The target was a VCBS repeat-containing protein from Chitinophagaceae, possibly one domain of it: MQFEKYEIEASSSLLRFEFYSIGPKGKVKKQVVFKVFEQNNNVFNIGFGDVDKDGNINDLVITGNQDSQKVLATVALTLFKFFEKHPHYFVFAIGSTKSRTRLYRIGISNNLMEIEQDFNVFGFAEEKWQKFKKDKDYEGFLIQLKNKKNSKFV

The starting binder was a nanobody, numbered, like the target, in sequence along the chain shown: EVQLLESGGGLVQPGGSLRLSCAASGRLSDALISAWFRQAPGKERELVSEIDISGDTNYADSVKGRFTISRDNSKNTLYLQMNSLKPEDTAVYYCNAYYGRLITSDDYWGQGTLVTVSS

A model of the two together, with the target as the first chain:
Amino acid sequence: MQFEKYEIEASSSLLRFEFYSIGPKGKVKKQVVFKVFEQNNNVFNIGFGDVDKDGNINDLVITGNQDSQKVLATVALTLFKFFEKHPHYFVFAIGSTKSRTRLYRIGISNNLMEIEQDFNVFGFAEEKWQKFKKDKDYEGFLIQLKNKKNSKFV
Amino acid sequence: EVQLLESGGGLVQPGGSLRLSCAASGRLSDALISAWFRQAPGKERELVSEIDISGDTNYADSVKGRFTISRDNSKNTLYLQMNSLKPEDTAVYYCNAYYGRLITSDDYWGQGTLVTVSS
């Protein structure tokens, strides 16, 4: 976590995080939410975006605050916090559109050297999960903590 | 669809060894998690050991140091080497492979192989 990031507010479960993006569009509330995707195999989905009136995350909205690096670093912080409690989980990410998924790929690619210090990153292509490569498009992403300290069973 | 077929179960005396094999019709190297479960009579099915897509392994405390999970990607086969067997290890052992595609959960199970540890 070497990049500038926003201050986060975390739920007691460490499954929900809020922060405010600050820039030309003003103060925009962002939320990161980890939801169970498959409990028996320890897979969570990460959702990220603006919070709508119903409390749902909407990643279709373009904030326009020109702070994508700072936002990415903040989302990475939430991943570290999640893995403190859930070190053996996989975290699955997909954008609500192909364009959003491509934006996630670009963010991962631009920061891959730092991300791979602490995480294994996989992309879904050719009907399989494979190690993430910078110059390849993927339909979704999977993130796993490296060098886990605790046993899955305890 | 992936089919899993276990073999190598049988009757063994306490302190003995068995090696379970699970042949897969699909690529096990693509699975996020490949695992062995067991179910003793009258008990719930429990996770024994797993190996994930990165090659990391985990073991239940009751088998740690005695059992070894491995995967041979060229043979598309998952193994469980069981040493120092105890009567408490008596169970039907099931092979499991979880692929976790995008929005679907592709979770496959074998039909099981019986291991009996009896003096």

Everything that follows was computed, not measured: the structures are models, and each binding outcome is a model's own rating of the interface.

The first step was E50D, in CDR2. In the presence of E50D, predicted binding to the target appeared greatly diminished, so the starting design stayed as the working design. Glu50 had packed against the target's Lys152 and formed a salt bridge with it. Asp50 keeps the negative charge on a shorter side chain, which may not reach the lysine as well. The model gave no reliable placement for the variant, so its new contacts can't be read.

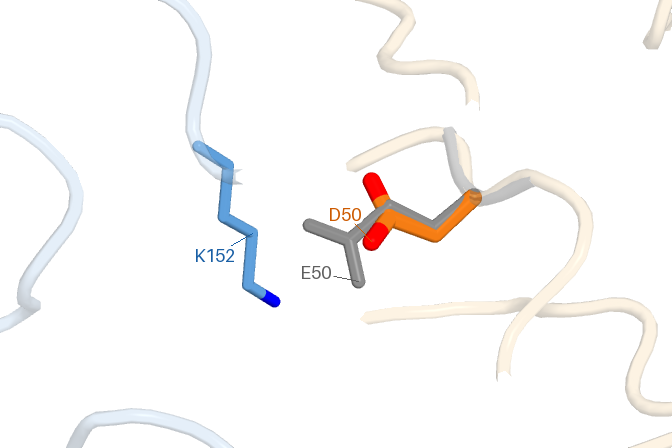
The E50D replacement near the target's Lys152, laid onto the earlier design's pose, with the old side chain in gray, the new one in orange and the target in blue. Dashes in these pictures mark polar contacts in a single prediction; the text follows the consensus of the predictions, so the two can differ.

Next came I53G + Y59L, both in CDR2. I53G + Y59L in the binder: by prediction, likely a much poorer binder than the working design, which was kept. Ile53 had packed on the target's Phe90 and Phe122, while Tyr59 only brushed Ser151 and Phe153. Glycine has no side chain to cover those phenylalanines, which may have hurt. Still, the two replacements were made together, and the variant's pose was too uncertain to divide the blame.

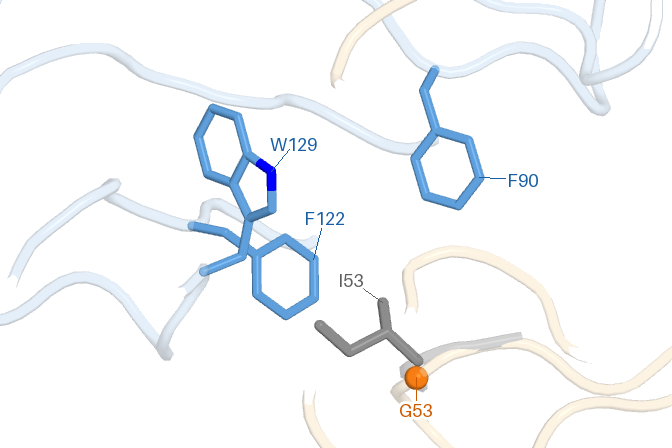
The I53G replacement beside the target's Phe90, Phe122 and Trp129, laid onto the earlier design's pose.

The next step was L32I + G100L, in CDR1 and CDR3. The predicted binding outcome for L32I + G100L, with the working design as the point of comparison, was a gain, and both were carried forward. Leu32 had packed on the target's Trp129 and Leu142; Ile32 packed on Phe90 and Trp129. Gly100 had offered only a backbone hydrogen bond to Trp129. Leu100 kept that bond and added packing on Phe37, Phe92 and Trp129. A plausible reading is that more nonpolar surface met an aromatic patch, though the pair can't be separated. Asp30 of the binder lost its packing on Lys128.

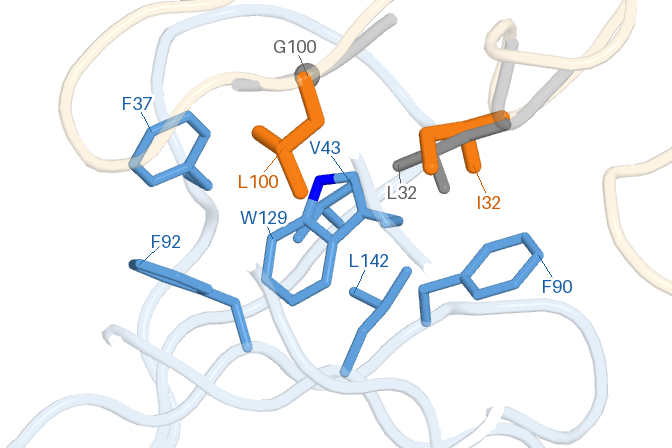
The L32I and G100L replacements among the target's Phe37, Val43, Phe90, Phe92, Trp129 and Leu142.

Then Y98E, in CDR3. In the presence of Y98E, predicted binding to the target appeared diminished, and the working design didn't change. Tyr98 had hydrogen-bonded to the target's Asn40 and packed on Asn40, Asn42 and Val43. Glu98 kept only a hydrogen bond, now to Asn42. A charged side chain is a poor substitute for an aromatic ring beside a valine, which may be part of the cost. Elsewhere the binder's Asp56 lost its salt bridge with Lys148, and Glu50 lost its packing on Lys152.

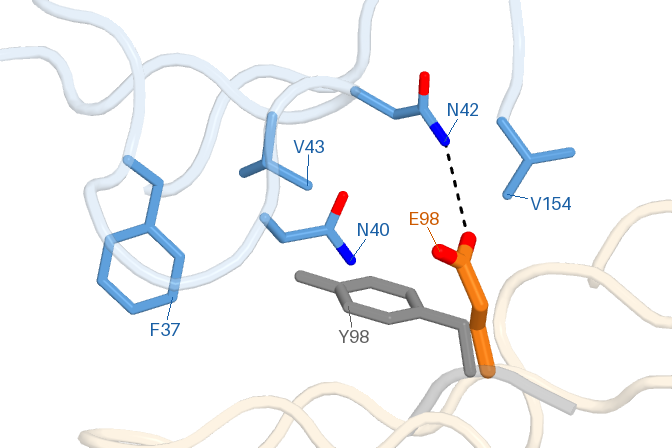
The Y98E replacement near the target's Phe37, Asn40, Asn42, Val43 and Val154.

N58W followed, in CDR2. N58W in the binder: by prediction, likely a poorer binder than the working design, which stayed in place. Asn58 had packed on the target's Lys152 and Phe153. Trp58 turned to Asn150 instead, packing on it and hydrogen-bonding to its backbone, and the binder's Ala60 lost its contact with Phe153. Tryptophan may simply be too large for the space asparagine had used. A new salt bridge between the binder's Asp52 and the target's Lys148 did not make up the difference.

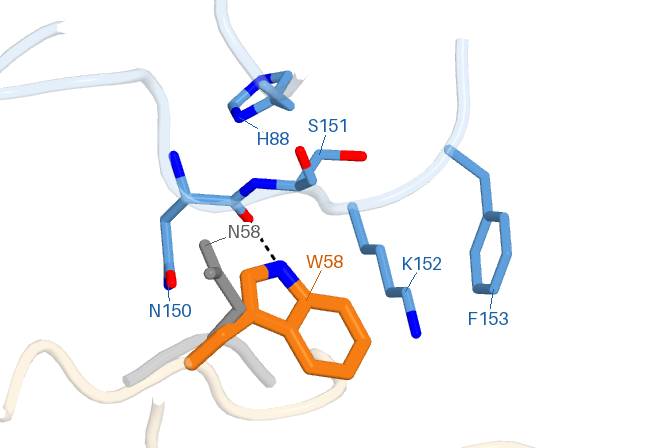
The N58W replacement near the target's His88, Asn150, Ser151, Lys152 and Phe153.

The next step was D30F + L102I, in CDR1 and CDR3. The predicted binding outcome for D30F + L102I, with the working design as the point of comparison, was a large loss, and neither was kept. Asp30 had sat close to the target's Lys128 with little real contact. Leu102 had packed on Ile94, Phe124 and Glu139. Phe30 gives up a negative charge near a lysine, which may matter, but the model could not place this variant with confidence, and nothing here separates the two replacements.

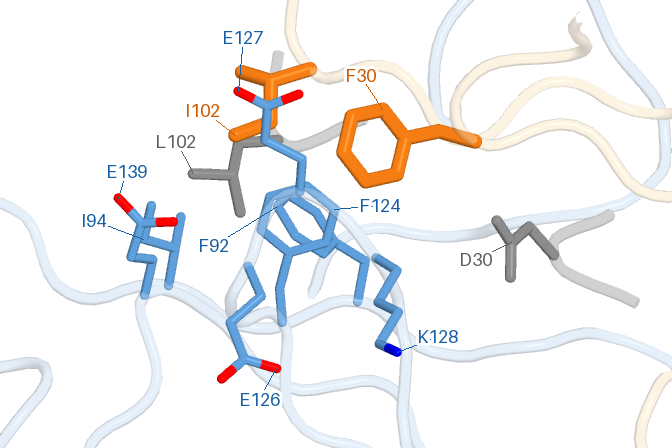
The D30F and L102I replacements near the target's Phe92, Ile94, Phe124, Glu126, Glu127, Lys128 and Glu139, laid onto the earlier design's pose.

After that, S54Y + N58K, both in CDR2. In the presence of S54Y + N58K, predicted binding to the target appeared greatly diminished, and the working design stood. Ser54 had made hydrogen bonds to the target's Asn120 and Gln144. Tyr54 touched far more, packing on six residues from Phe90 to Gln144 and hydrogen-bonding to the backbone of Leu142. Lys58, however, gave up Lys152 and Phe153 for a faint touch on His88, and the binder's Glu50 lost its salt bridge with Lys152. Placing a positive charge near the target's lysines may have been unfavorable, but the pair shares the result. More contact at one position did not mean a better prediction.

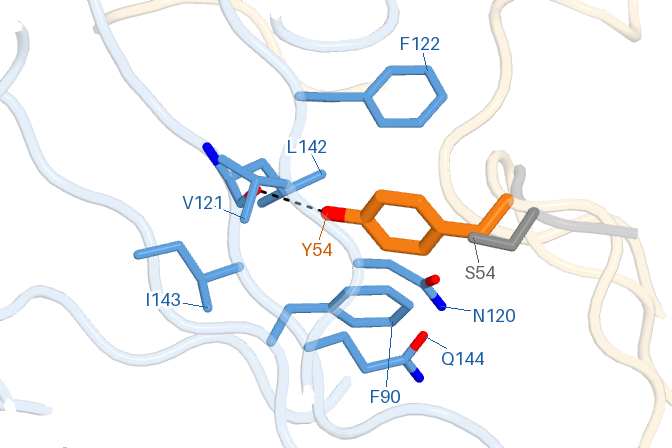
The S54Y replacement among the target's Phe90, Asn120, Val121, Phe122, Leu142, Ile143 and Gln144.

S105E came next, in CDR3. S105E in the binder: by prediction, likely a better binder than the working design, so Glu105 was carried forward. Ser105 had hydrogen-bonded to the target's Glu38 through both its backbone and its side chain. The side chain of Glu105 packed on Phe37 and Gln39 and hydrogen-bonded to the backbone of Glu38 and Gln39. The likely advantage is reach: a longer polar side chain can engage more of this loop. Nearby, the binder's Asp107 gained a hydrogen bond to Asn40, while Leu100 lost its packing on Trp129.

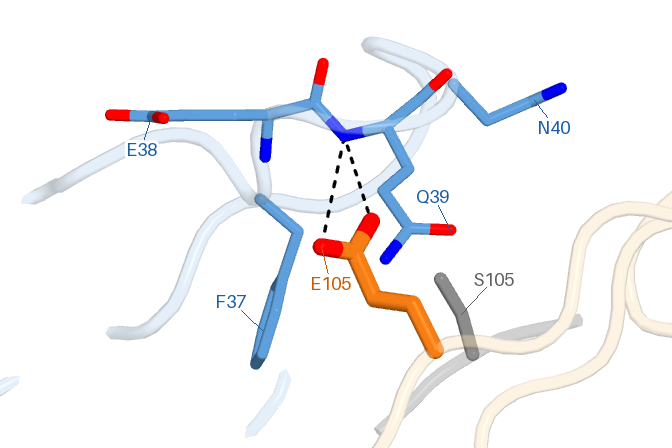
The S105E replacement at the target's Phe37, Glu38, Gln39 and Asn40.

Then D30V + I103Q, in CDR1 and CDR3. The predicted binding outcome for D30V + I103Q, with the working design as the point of comparison, was a large loss, and both were dropped. Val30 packed on the target's Lys128, which Asp30 had only grazed. Gln103 lost the steady packing that Ile103 had made on Phe92. Removing the acid beside Lys128 may have cost more than the valine contact returned, but this pair alone can't show which replacement did the harm.

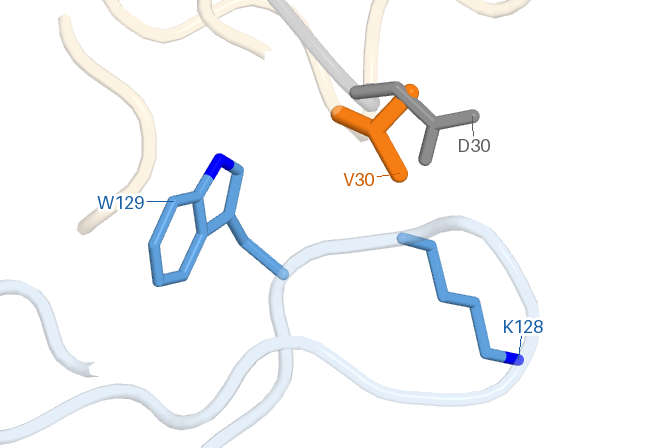
The D30V replacement near the target's Lys128 and Trp129.

The next step was I103Q by itself. In the presence of I103Q, predicted binding to the target appeared unaffected, and the working design kept its isoleucine. Here Gln103 still packed on the target's Phe92, as Ile103 had, perhaps because the longer part of glutamine's side chain is itself nonpolar. This also shifts suspicion for the previous loss toward D30V, or toward the two replacements acting together.

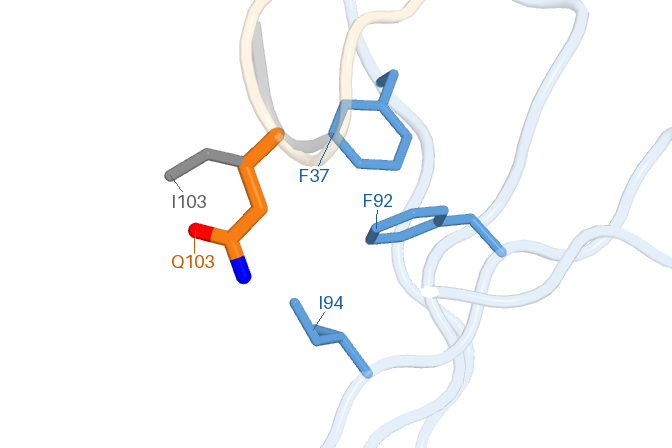
The I103Q replacement near the target's Phe37, Phe92 and Ile94.

E105T followed, in CDR3. E105T in the binder: by prediction, likely a poorer binder than the working design, so Glu105 stayed. Thr105 only skimmed the target's Phe37 and Glu38, losing the packing on Phe37 and Gln39 and the hydrogen bonds to the backbone of Glu38 and Gln39. Threonine is polar but short, so lack of reach is again a reasonable inference. Renewed packing by the binder's Leu100 on Trp129 was not enough to compensate.

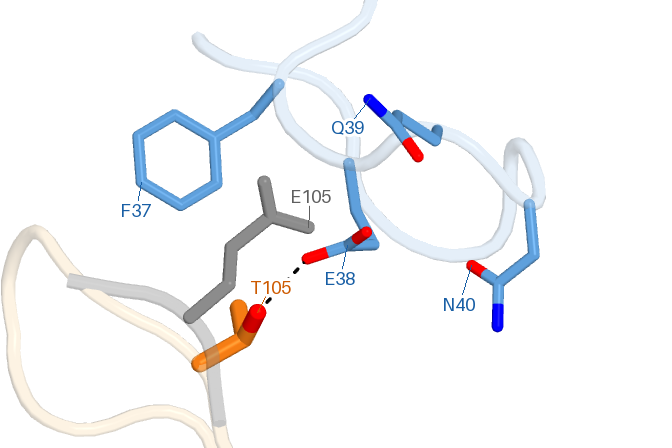
The E105T replacement at the target's Phe37, Glu38, Gln39 and Asn40.

Next, S54V + N58Y, in CDR2. The predicted binding outcome for S54V + N58Y, with the working design as the point of comparison, was a loss, and the working design was unchanged. Val54 packed on the target's Phe122 but can't form the side-chain hydrogen bonds that Ser54 had made to Asn120 and Gln144, a likely cost. Tyr58 left Lys152 and Phe153 for Lys148 and Asn150, with a hydrogen bond to Lys148. The two effects can't be told apart here.

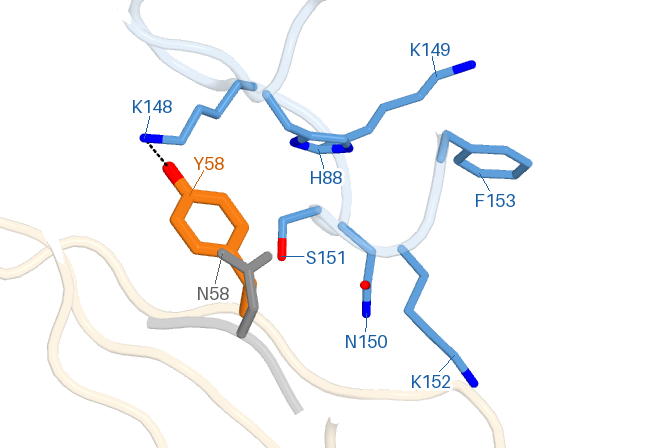
The N58Y replacement near the target's His88, Lys148, Lys149, Asn150, Ser151, Lys152 and Phe153.

D56I was next, also in CDR2. In the presence of D56I, predicted binding to the target appeared unaffected, and the aspartate was retained. Asp56 had formed a salt bridge with the target's Lys148; Ile56 had only loose contacts with Asn120, Gln144, Lys146 and Lys148. The contacts alone would have suggested a loss. Perhaps this salt bridge contributed little to the prediction.

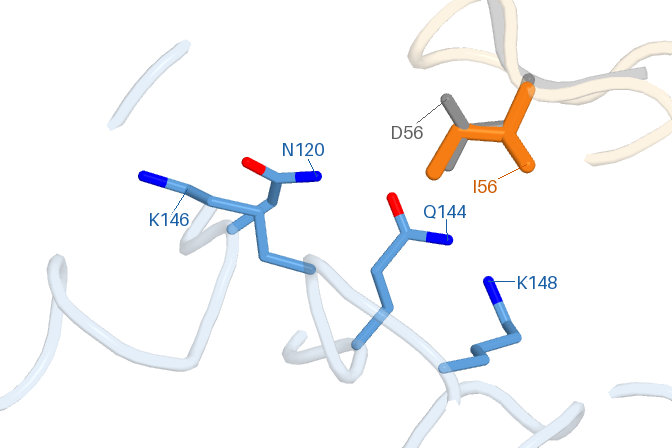
The D56I replacement near the target's Asn120, Gln144, Lys146 and Lys148.

Then I32M + D107S, in CDR1 and CDR3. I32M + D107S in the binder: by prediction, likely a much poorer binder than the working design, which was kept. Met32 still packed on the target's Phe90 but exchanged Trp129 for Leu142. Ser107 lost the hydrogen bond and packing that Asp107 had made with Asn40, and barely reached Gln39. Serine's shorter, uncharged side chain may be a weak replacement there, though the loss belongs to the pair.

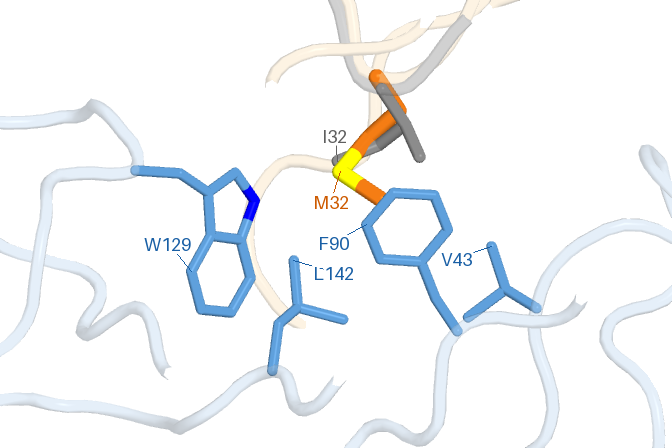
The I32M replacement near the target's Val43, Phe90, Trp129 and Leu142.

S54G came next. The predicted binding outcome for S54G, with the working design as the point of comparison, was a loss, and Ser54 remained. Gly54 kept only slight contact with the target's Asn120, Phe122 and Gln144. With no side chain, it can't supply serine's hydrogen bonds to Asn120 and Gln144, the likeliest reason. This replacement stood alone, so the loss can be traced to position 54.

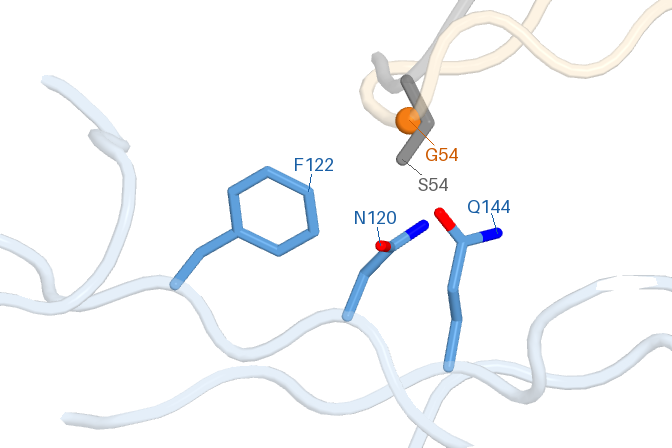
The S54G replacement near the target's Asn120, Phe122 and Gln144.

The next step was L100Y, in CDR3. In the presence of L100Y, predicted binding to the target appeared greatly diminished, and Leu100 stayed. Tyr100 kept leucine's packing on the target's Phe37, Val43 and Phe92, kept the backbone hydrogen bond to Trp129, and added packing on Trp129. Its own contacts therefore don't explain the loss. The bulkier ring may have disturbed its neighbors: the binder's Asn58 lost Lys152, Ile103 lost Phe92, and Glu105 lost one backbone partner, Glu38.

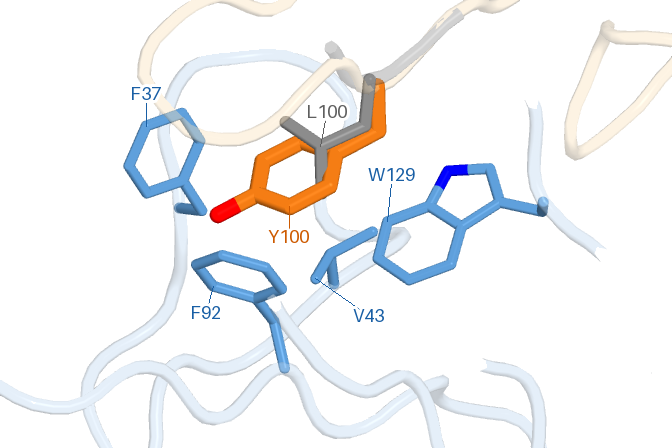
The L100Y replacement among the target's Phe37, Val43, Phe92 and Trp129.

That was the last step. The best design overall was the starting nanobody with L32I, G100L and S105E, predicted to bind far better than the start, with a confidently modelled interface: EVQLLESGGGLVQPGGSLRLSCAASGRLSDAIISAWFRQAPGKERELVSEIDISGDTNYADSVKGRFTISRDNSKNTLYLQMNSLKPEDTAVYYCNAYYLRLITEDDYWGQGTLVTVSS

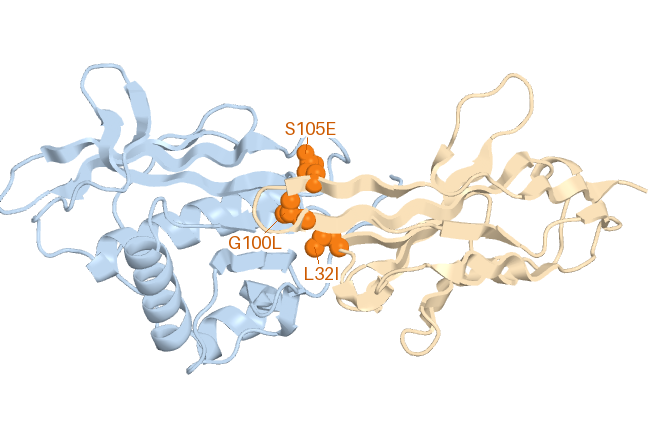
The whole final complex, with the target in pale blue, the binder in pale orange and the side chains that differ from the start as orange spheres.

So what does this target want from a binder? The predictions favor nonpolar side chains over its aromatic patch of Phe37, Phe90, Phe92, Phe122, Phe124 and Trp129. Positions 32, 53, 100 and 102 do that work, with isoleucine or leucine. Leucine at 100 was clearly preferred to tyrosine; the evidence at 32, 53 and 102 comes only from paired replacements.

Around that patch, the predictions favor polar side chains of the right length. Position 50 wants glutamate for Lys152, not the shorter aspartate. Position 54 wants serine for Asn120 and Gln144: glycine alone was worse, and tyrosine and valine failed in pairs. Position 105 wants glutamate, which outperformed both serine and threonine. Position 98 favors tyrosine over glutamate, and 58 favors asparagine over tryptophan, with lysine and tyrosine there also losing in pairs. Keeping aspartate at 30, near Lys128, and at 107, near Asn40, looks prudent but is less certain.

Positions 56 and 103 were more forgiving, tolerating isoleucine and glutamine respectively. What to avoid, then, is shortening the key polar side chains, crowding position 58 or 100, and assuming that more contacts must mean a better predicted binder.